The target is an HMA domain-containing protein from Actinomycetota.

Target sequence: MATSTYTVTGMTCGHCVASVRQEIGKIDGVTSVDVDLASGRVQVESAAPLAAADVAAAVDEAGYQVAS

Starting antibody Fv, with its heavy chain (HC) and light chain (LC) each numbered sequentially: VH: QVQLVESGGGVVRPGRSLRLSCAASGFTSRNGSDNWVRQAPGKGLEWVAYILGGDDNIYYRDSVKGRFTISRDDSKNTLYLQMNSLRTEDTAVYYCARDYEEEDVPPSELLVEVVWGLGTTVTVSS VL: DIVMTQSPLSLSVTPGEPASISCRSSQSLLRKKGHNMLDWYLQKPGHSPQLLIYLASNRASGVPDRFSGSGSGTEYTLKISRVEAEDVGVYYCMQLFQPPYTFGQGTKLEIK

Backbone model:
């Protein structure tokens, strides 16, 4: 099990959170996506370590951006 | 069971103030925005304002900006709308609404909820 | 501001017949790859609004499968496959693409 954390910008509502969770959840091996909307913090649990580029691409697919 | 209950409506003259409250109960998720939506008699829905958390994430419709203030007290699970300099066109039923994403489902599934209160009536007349 | 235009504004339907309501936005509500920031609400007479469809096509919890949403970009449709008496009320589309959030004018559905 691996845990990784990202900051996502541009989310303003529960719908935004749902879209981000959905796209990250499509990445093979993701078991949990925990989002804190107020801060933009996203914590991802996965069977194996994820490539940060894959998470950034998933967030971009939802229409938002990963900040560093 | 999640619930939102508004209070603080009433009849006031133009130029006066009212403070609306929206008490929240039964919510376990913090991932959502709190909104005020109003409906003038016989008219459609009109979004007024939202607040996301307790931060700088606040937005107002132009017609109320500078007169209305949205705020939240997380210790009381209560959303507020302070309405100053009221005008007759502010007459409406005021609803609070909370959107949130439910985290009890698999990450690849969507589950969005929007809960509305019962509304509180504000009448501004001379 | 994004303007939301519904049609028709009024609809009278025989029970058991289909109904369709359209909603047009003045600009695209599509975020990348199918994330359309549009909700449908029903306000039954004397009640608060309730969510029917979120993100253009997802049924909210407890909403019967006779309700469906479709569309993308600037054009969206709510369909009711077989109207029932409990479906009476006013239907609103609402964009959540950007503040200020805006509703359509509403479509009143009545039973013949």
């Amino acid at each position: 099990m691996a845990t990784s954390t990202y900051t996502v910008t541009g989310m303003t509502c529960g719908h935004c959170v749902a879209s981000v969770r959905q796209e990250i959840g499509k990445i093979d091996g993701v078991t949990s996506v925990d989002v804190d909307l107020a801060s933009g913090r996203v914590q991802v649990e996965s069977a194996a370590p994820l490539a940060a580029a894959d998470v950034a691409a998933a967030v971009d697919e939802a229409g938002y951006q990963v900040a560093s | 069971q999640v619930q939102l209950v508004e209070s603080g409506g009433g009849v006031v003259r133009p130029g006066r103030s009212l403070r609306l409250s929206c008490a929240a109960s039964g919510f376990t998720s913090r991932n959502g925005s709190d909104n005020w939506v109003r409906q003038a008699p016989g008219k459609g829905l009109e979004w007024v304002a939202y607040i996301l958390g307790g931060d700088d994430n606040i937005y107002y419709r132009d017609s109320v900006k500078g007169r209305f203030t949205i705020s939240r007290d997380d210790s009381k699970n209560t959303l507020y709308l302070q309405m100053n300099s009221l005008r007759t066109e502010d007459t409406a039923v005021y609803y609070c609404a909370r959107d949130y994403e439910e985290e009890d489902v698999p990450p690849s599934e969507l589950l969005v909820e929007v809960v509305w209160g019962l509304g509180t009536t504000v009448t501004v007349s001379s | 501001d994004i303007v939301m235009t519904q049609s028709p504004l009024s609809l009278s339907v025989t029970p058991g017949e289909p109904a369709s309501i359209s909603c047009r936005s003045s600009q695209s509500l599509l975020r990348k790859k199918g994330h359309n920031m549009l909700d449908w609400y029903l306000q039954k007479p004397g009640h608060s609004p309730q969510l029917l469809i979120y993100l253009a096509s997802n049924r909210a919890s407890g909403v019967p499968d006779r309700f469906s949403g479709s569309g993308s970009g600037t054009e969206y449709t709510l369909k009711i496959s077989r109207v029932e008496a409990e479906d009476v009320g006013v239907y609103y589309c609402m964009q959540l693409f950007q503040p200020p959030y805006t509703f359509g004018q509403g479509t009143k559905l009545e039973i013949k």

Every structure and binding outcome described here is computed, and none has been measured.

Q: HC G32 grazes target G14 and L37, HC L52 rests against target T12 and L37, and HC P107 meets target V33. LC K32 touches target E61 and forms a salt bridge with D60. What follows from HC G32→Y + HC L52→Y + HC P107→L + LC K32→F?

A: Predicted affinity is about the same, so the start remains the incumbent, the best design so far. HC Y32 and Y52 add no contacts, while HC L107 also reaches target R21. LC F32 still touches target D60 but cannot form the salt bridge. Gains and losses may cancel.

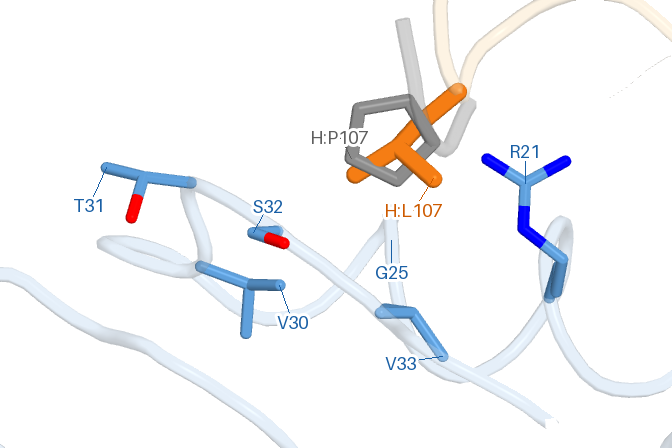
HC P107→L, with the old side chain gray, the new one orange, and target residues including R21 and V33 blue. Here and below, any dashes link polar atoms that lie close in one sampled model; the description keeps to bonds found in a majority of the models.

Q: HC P106 only brushes target R21. What does HC P106→D do?

A: The design ranks about the same. The aspartate also only brushes target R21, suggesting that an opposite charge offers little unless it is placed to pair.

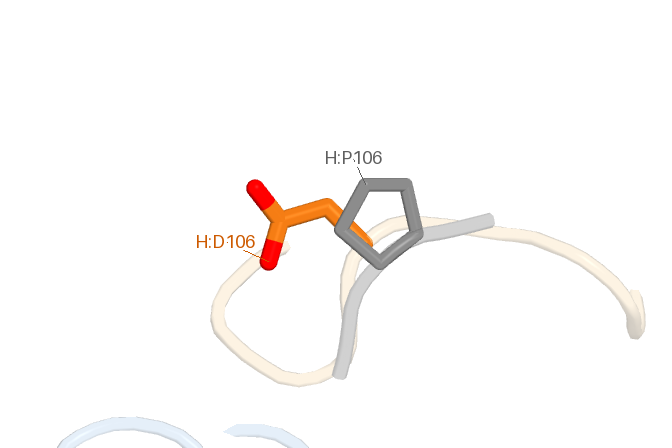
HC P106→D, with no target residue near enough to show.

Q: HC D99 touches target C13 and hydrogen-bonds to the G14 backbone. HC R30 grazes target D36, HC G32 grazes target G14 and L37, and HC N57 has no stable contact. How does HC R30→Q + HC G32→A + HC N57→Y + HC D99→E fare?

A: It ranks worse. The complex cannot be modelled reliably, so contacts offer no explanation.

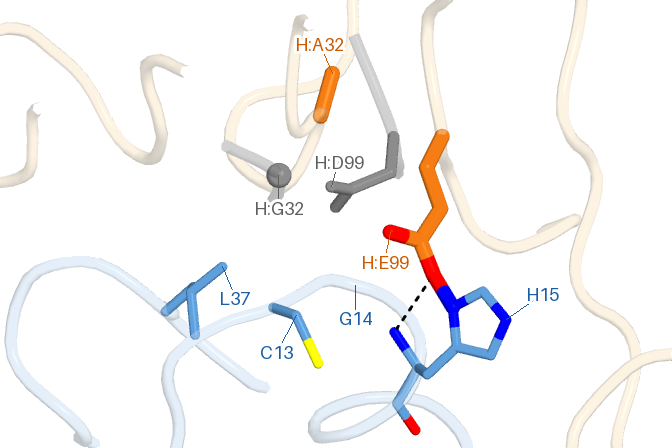
HC D99→E + HC G32→A, with target C13, G14, H15 and L37.

Q: HC E101 lies against target G14, V17 and A18 and forms a salt bridge with R21. LC H35 hydrogen-bonds to target S19 and E23 and touches A62. What is the effect of HC E101→A + LC H35→Y?

A: The pair is predicted to strengthen binding greatly, and both swaps enter the incumbent. HC A101 gives up the salt bridge but still touches target V17 and A18. LC Y35 lies against target S19, E23 and A62, hydrogen-bonding to Q22 and E23. Alanine may suit the nonpolar helix surface better than a charge, and tyrosine reaches farther than histidine, but their contributions cannot be separated.

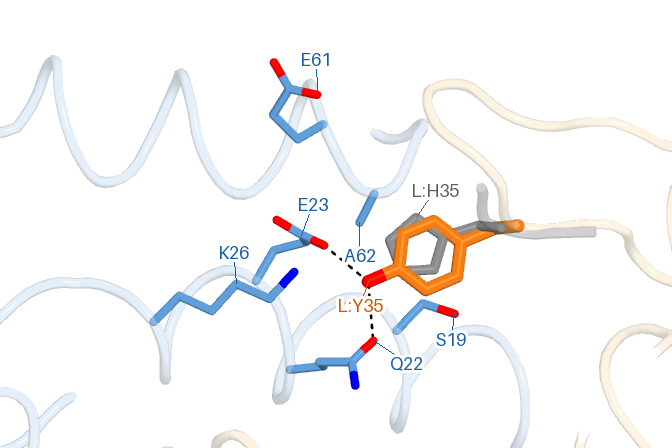
LC H35→Y, with target S19, Q22, E23 and A62.

Q: HC N57 hydrogen-bonds to the target A38 backbone. HC E102 grazes target R21, which bonds to the HC V105 backbone, and LC L29 has no lasting contact. What about HC N57→K + HC E102→I + HC V105→T + LC L29→V?

A: The predicted effect is neutral. HC K57 loses the bond and merely skims target M11, while the HC I102 and T105 backbones both bond to target R21. LC V29 stays off the target. One bond may compensate for another.

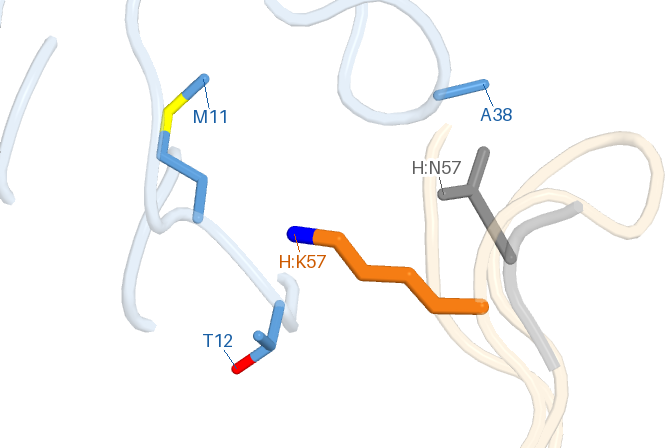
HC N57→K, with target M11, T12 and A38.

Q: LC K32 rests against target D60 in a salt bridge. What happens with LC K32→G?

A: Predicted affinity is far higher, and this becomes the incumbent. Glycine only skims target D60 through G63, so contacts do not explain the gain. Phenylalanine here brought no gain in a combined trial, so the benefit may come from shedding bulk or freeing the backbone rather than just losing charge.

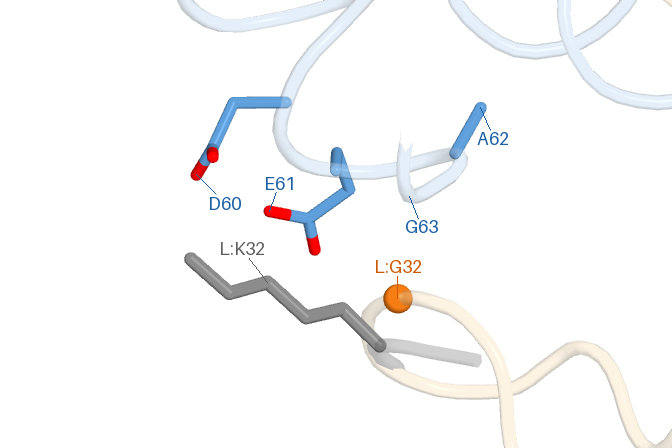
LC K32→G, with target D60, E61, A62 and G63.

Q: HC N31 hydrogen-bonds to the target backbone at V35 and L37, and HC D99 does so at G14 while touching target C13 and H15. HC E103 sits near like-charged target D34, and LC Y54 grazes target H15. How does HC N31→T + HC D99→Y + HC E103→W + LC Y54→D compare?

A: It is predicted to bind far more weakly. HC W103 removes the charge conflict and LC D54 contacts target H15, but HC T31 and Y99 lose their bonds to the target backbone. Those bonds probably depend on short, precisely placed polar groups.

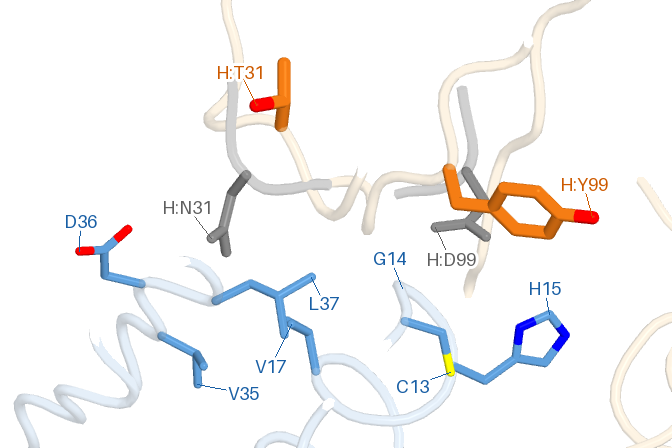
HC D99→Y + HC N31→T, with target G14, H15, V35 and L37.

Q: HC P106 still makes faint contact with target R21. Does HC P106→E change anything?

A: Predicted binding is essentially unchanged. Glutamate finds no stable partner despite being longer than aspartate, which suggests that this position is peripheral.

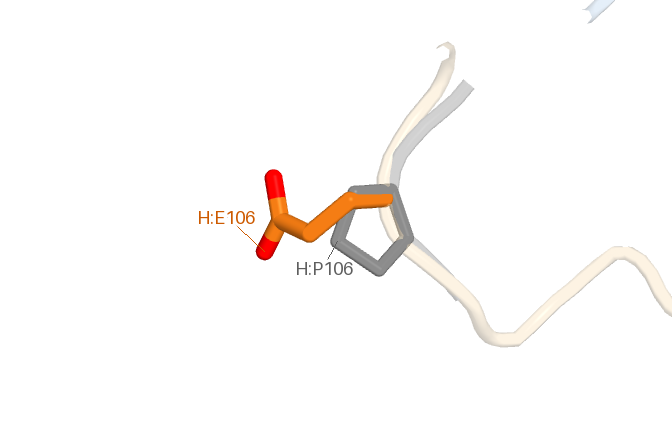
HC P106→E, with no target residue in drawing range.

Q: HC L52 contacts target T12 and L37, and HC P106 brushes target R21. LC L55 rests on target H15, which LC Y54 grazes. What comes of HC L52→G + HC P106→A + LC Y54→L + LC L55→Y?

A: The predicted effect is negative. LC Y55 adds a bond to the target H15 backbone, but HC G52 loses target L37, and HC D99 no longer lies against target C13 and H15. HC A106 and LC L54 make little or no contact. Lost packing may outweigh the new bond.

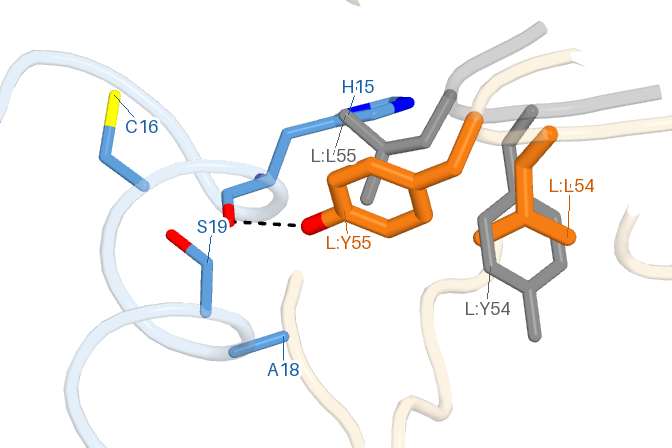
LC L55→Y + LC Y54→L, with target H15, C16, A18 and S19.

Q: HC Y100 skims target G14, and HC V112 sits against target H15. Where does HC Y100→H + HC V112→N rank?

A: It ranks far worse. HC H100 still skims target G14 and HC N112 gains a hydrogen bond to target H15, while HC S108 loses its backbone bond to target Q22. The new bond may not repay the cost of burying an amide, or the tyrosine may have supported the loop.

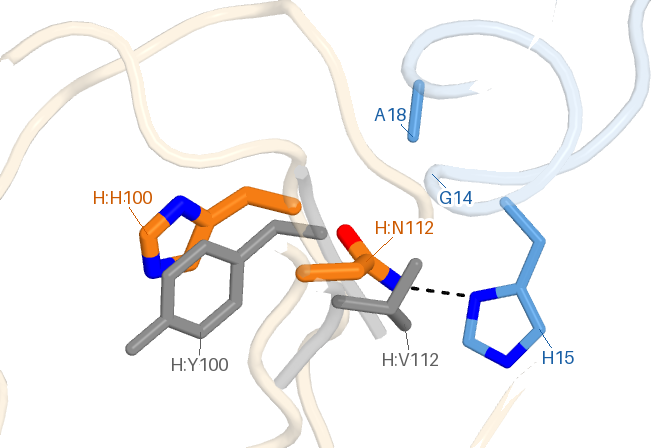
HC V112→N + HC Y100→H, with target G14, H15 and A18.

Q: HC N57 bonds to the backbone of target A38. What does HC N57→W do?

A: This swap is predicted to weaken binding. Tryptophan makes no lasting contact, and LC Y101 loses its hydrogen bond to target T12. Exposed backbone probably favors a well-placed polar group over a bulky ring.

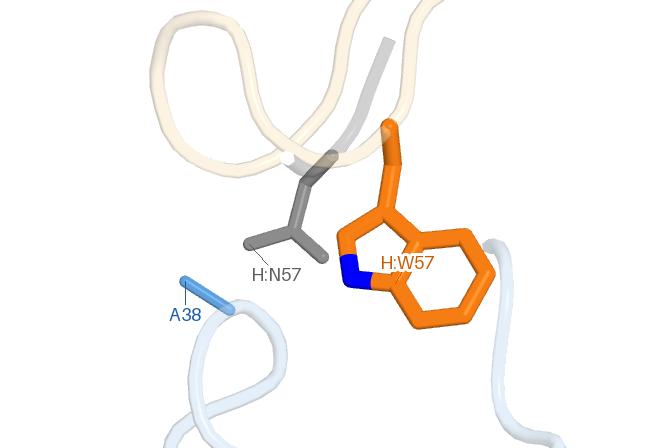
HC N57→W, with target A38.

Q: HC L52 touches target T12 and L37, and HC E102 grazes target R21. HC P107 lies against target G25, T31 and V33, with a backbone bond to Q22. LC D39 both rests against and hydrogen-bonds to target H15. How does HC L52→Q + HC E102→D + HC P107→Q + LC D39→S fare?

A: Predicted affinity is much lower. HC Q52 and D102 keep the old contacts, but HC Q107 shifts to target R21, S32 and V33 and loses its backbone bond. LC S39 retains only the hydrogen bond. Losing proline's rigidity or the carboxylate beside target H15 could be responsible.

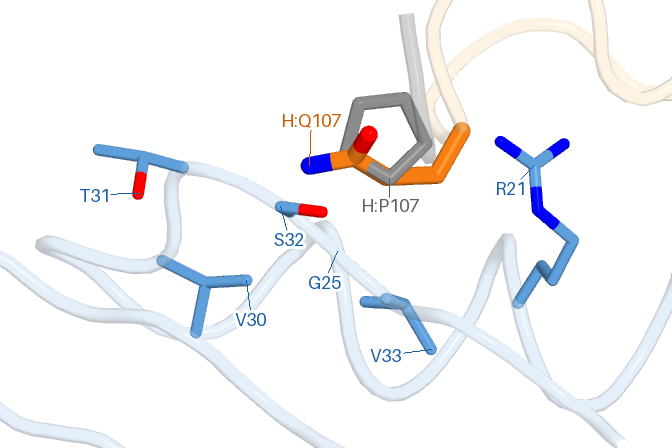
HC P107→Q, with target R21, G25, T31, S32 and V33.

Q: The HC S108 backbone hydrogen-bonds to target Q22. What follows from HC S108→A?

A: It ranks about level with the incumbent. Alanine keeps the backbone bond and touches target G25, so the serine hydroxyl appears dispensable.

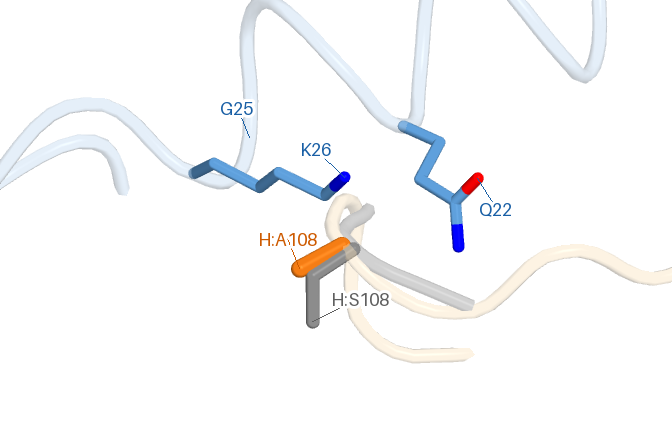
HC S108→A, with target Q22, G25 and K26.

Q: HC N31 bonds to the target backbone at V35 and L37, while HC S33 brushes target T12, C13 and L37. What about HC N31→D + HC S33→G?

A: The design is predicted to bind more weakly. HC D31 loses those bonds and sits against like-charged target D36, while HC G33 has no stable contact. Trading a hydrogen-bond donor for a repelling charge is a likely cause, though glycine may contribute.

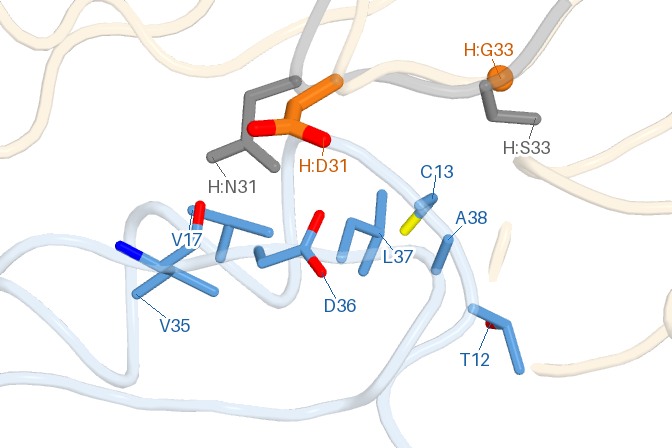
HC N31→D + HC S33→G, with target T12, C13, V35, D36 and L37.

Q: HC G53 grazes target A38, and HC E103 lies near the negative charge of target D34. What is the effect of HC G53→L + HC E103→Y?

A: The pair ranks worse. HC L53 still only grazes target A38, while HC Y103 meets target V17 and R21 and bonds to the V35 backbone. HC D99, however, loses its packing against target C13 and H15. The added bulk may disturb the central fit.

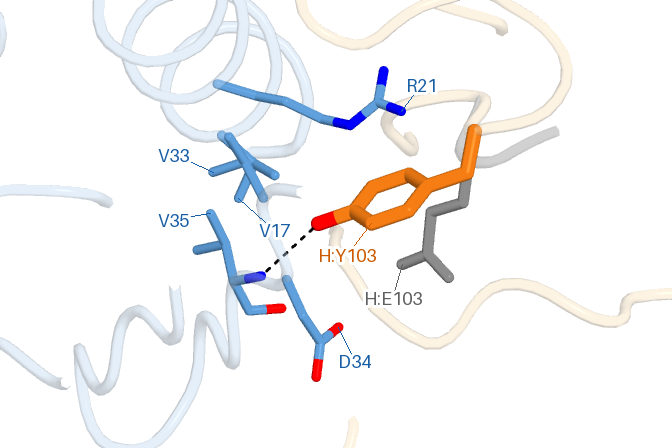
HC E103→Y, with target V17, R21, D34 and V35.

Q: HC N57 bonds to the target A38 backbone, HC E102 skims target R21, and LC L29 and P99 have no stable contacts. How does HC N57→R + HC E102→G + LC L29→V + LC P99→F compare?

A: It is predicted to bind more tightly and becomes the incumbent. HC R57 bonds to the target backbone at M11 and L37, and the HC G102 backbone bonds to target R21. LC F99 brushes target T12, while LC V29 stays clear. Elsewhere, HC R30 gains salt bridges with target D34 and D36, and the charge conflict at HC E103 disappears. Arginine's branched tip may span backbone groups that lysine does not, but no swap is isolated.

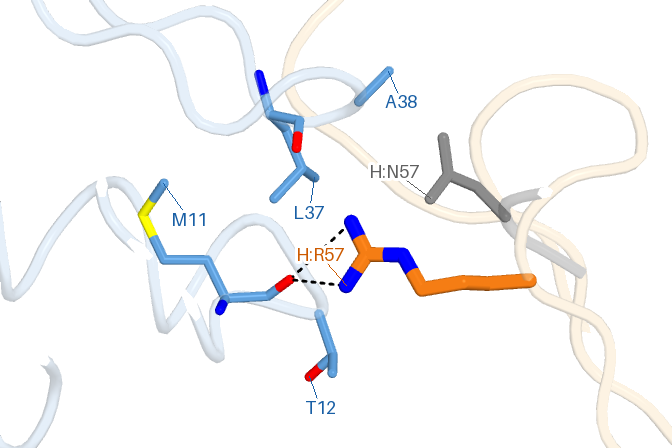
HC N57→R, with target M11, T12, L37 and A38.

The best design overall ranks far better than the start and carries HC N57→R + HC E101→A + HC E102→G + LC L29→V + LC K32→G + LC H35→Y + LC P99→F.

Final sequence: VH: QVQLVESGGGVVRPGRSLRLSCAASGFTSRNGSDNWVRQAPGKGLEWVAYILGGDDRIYYRDSVKGRFTISRDDSKNTLYLQMNSLRTEDTAVYYCARDYAGEDVPPSELLVEVVWGLGTTVTVSS VL: DIVMTQSPLSLSVTPGEPASISCRSSQSVLRGKGYNMLDWYLQKPGHSPQLLIYLASNRASGVPDRFSGSGSGTEYTLKISRVEAEDVGVYYCMQLFQFPYTFGQGTKLEIK

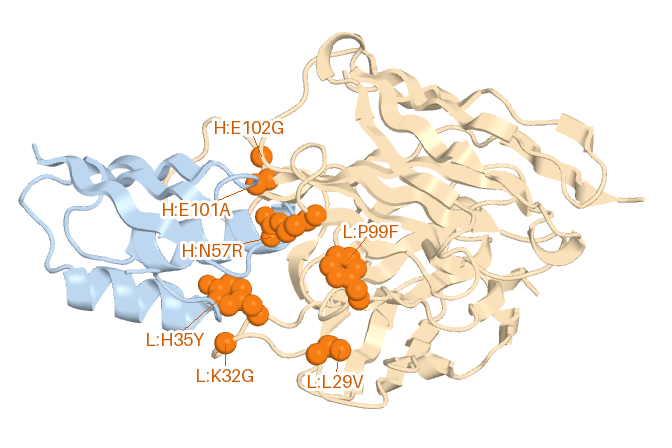
The final complex, with the target pale blue, the binder pale orange, and side chains that differ from the start as orange spheres.

Against this target, the predictions favor polar side chains that meet exposed backbone: HC N31 at target V35 and L37, HC R57 at target M11 and L37, and HC D99 at target G14. They also favor surrounding target H15 with nonpolar HC V112, LC L55 and LC L96, plus the carboxylate of LC D39. HC L52 covers target L37, HC P107 and L110 contact target T31 and the A18–Q22 stretch respectively, and LC Y35 bonds to target Q22 and E23. HC R30 pairs with target D34 and D36, and LC R31 with target Y64.

Small residues are favored at LC 32 and, less certainly, HC 101, even at the cost of salt bridges. HC 106 and 108 tolerate the single swaps tried. The predictions disfavor tryptophan at HC 57. On the weaker evidence of combined swaps, they also disfavor an acid at HC 31, glycine at HC 52, a polar residue at HC 107 or 112, and replacing HC D99 or LC D39.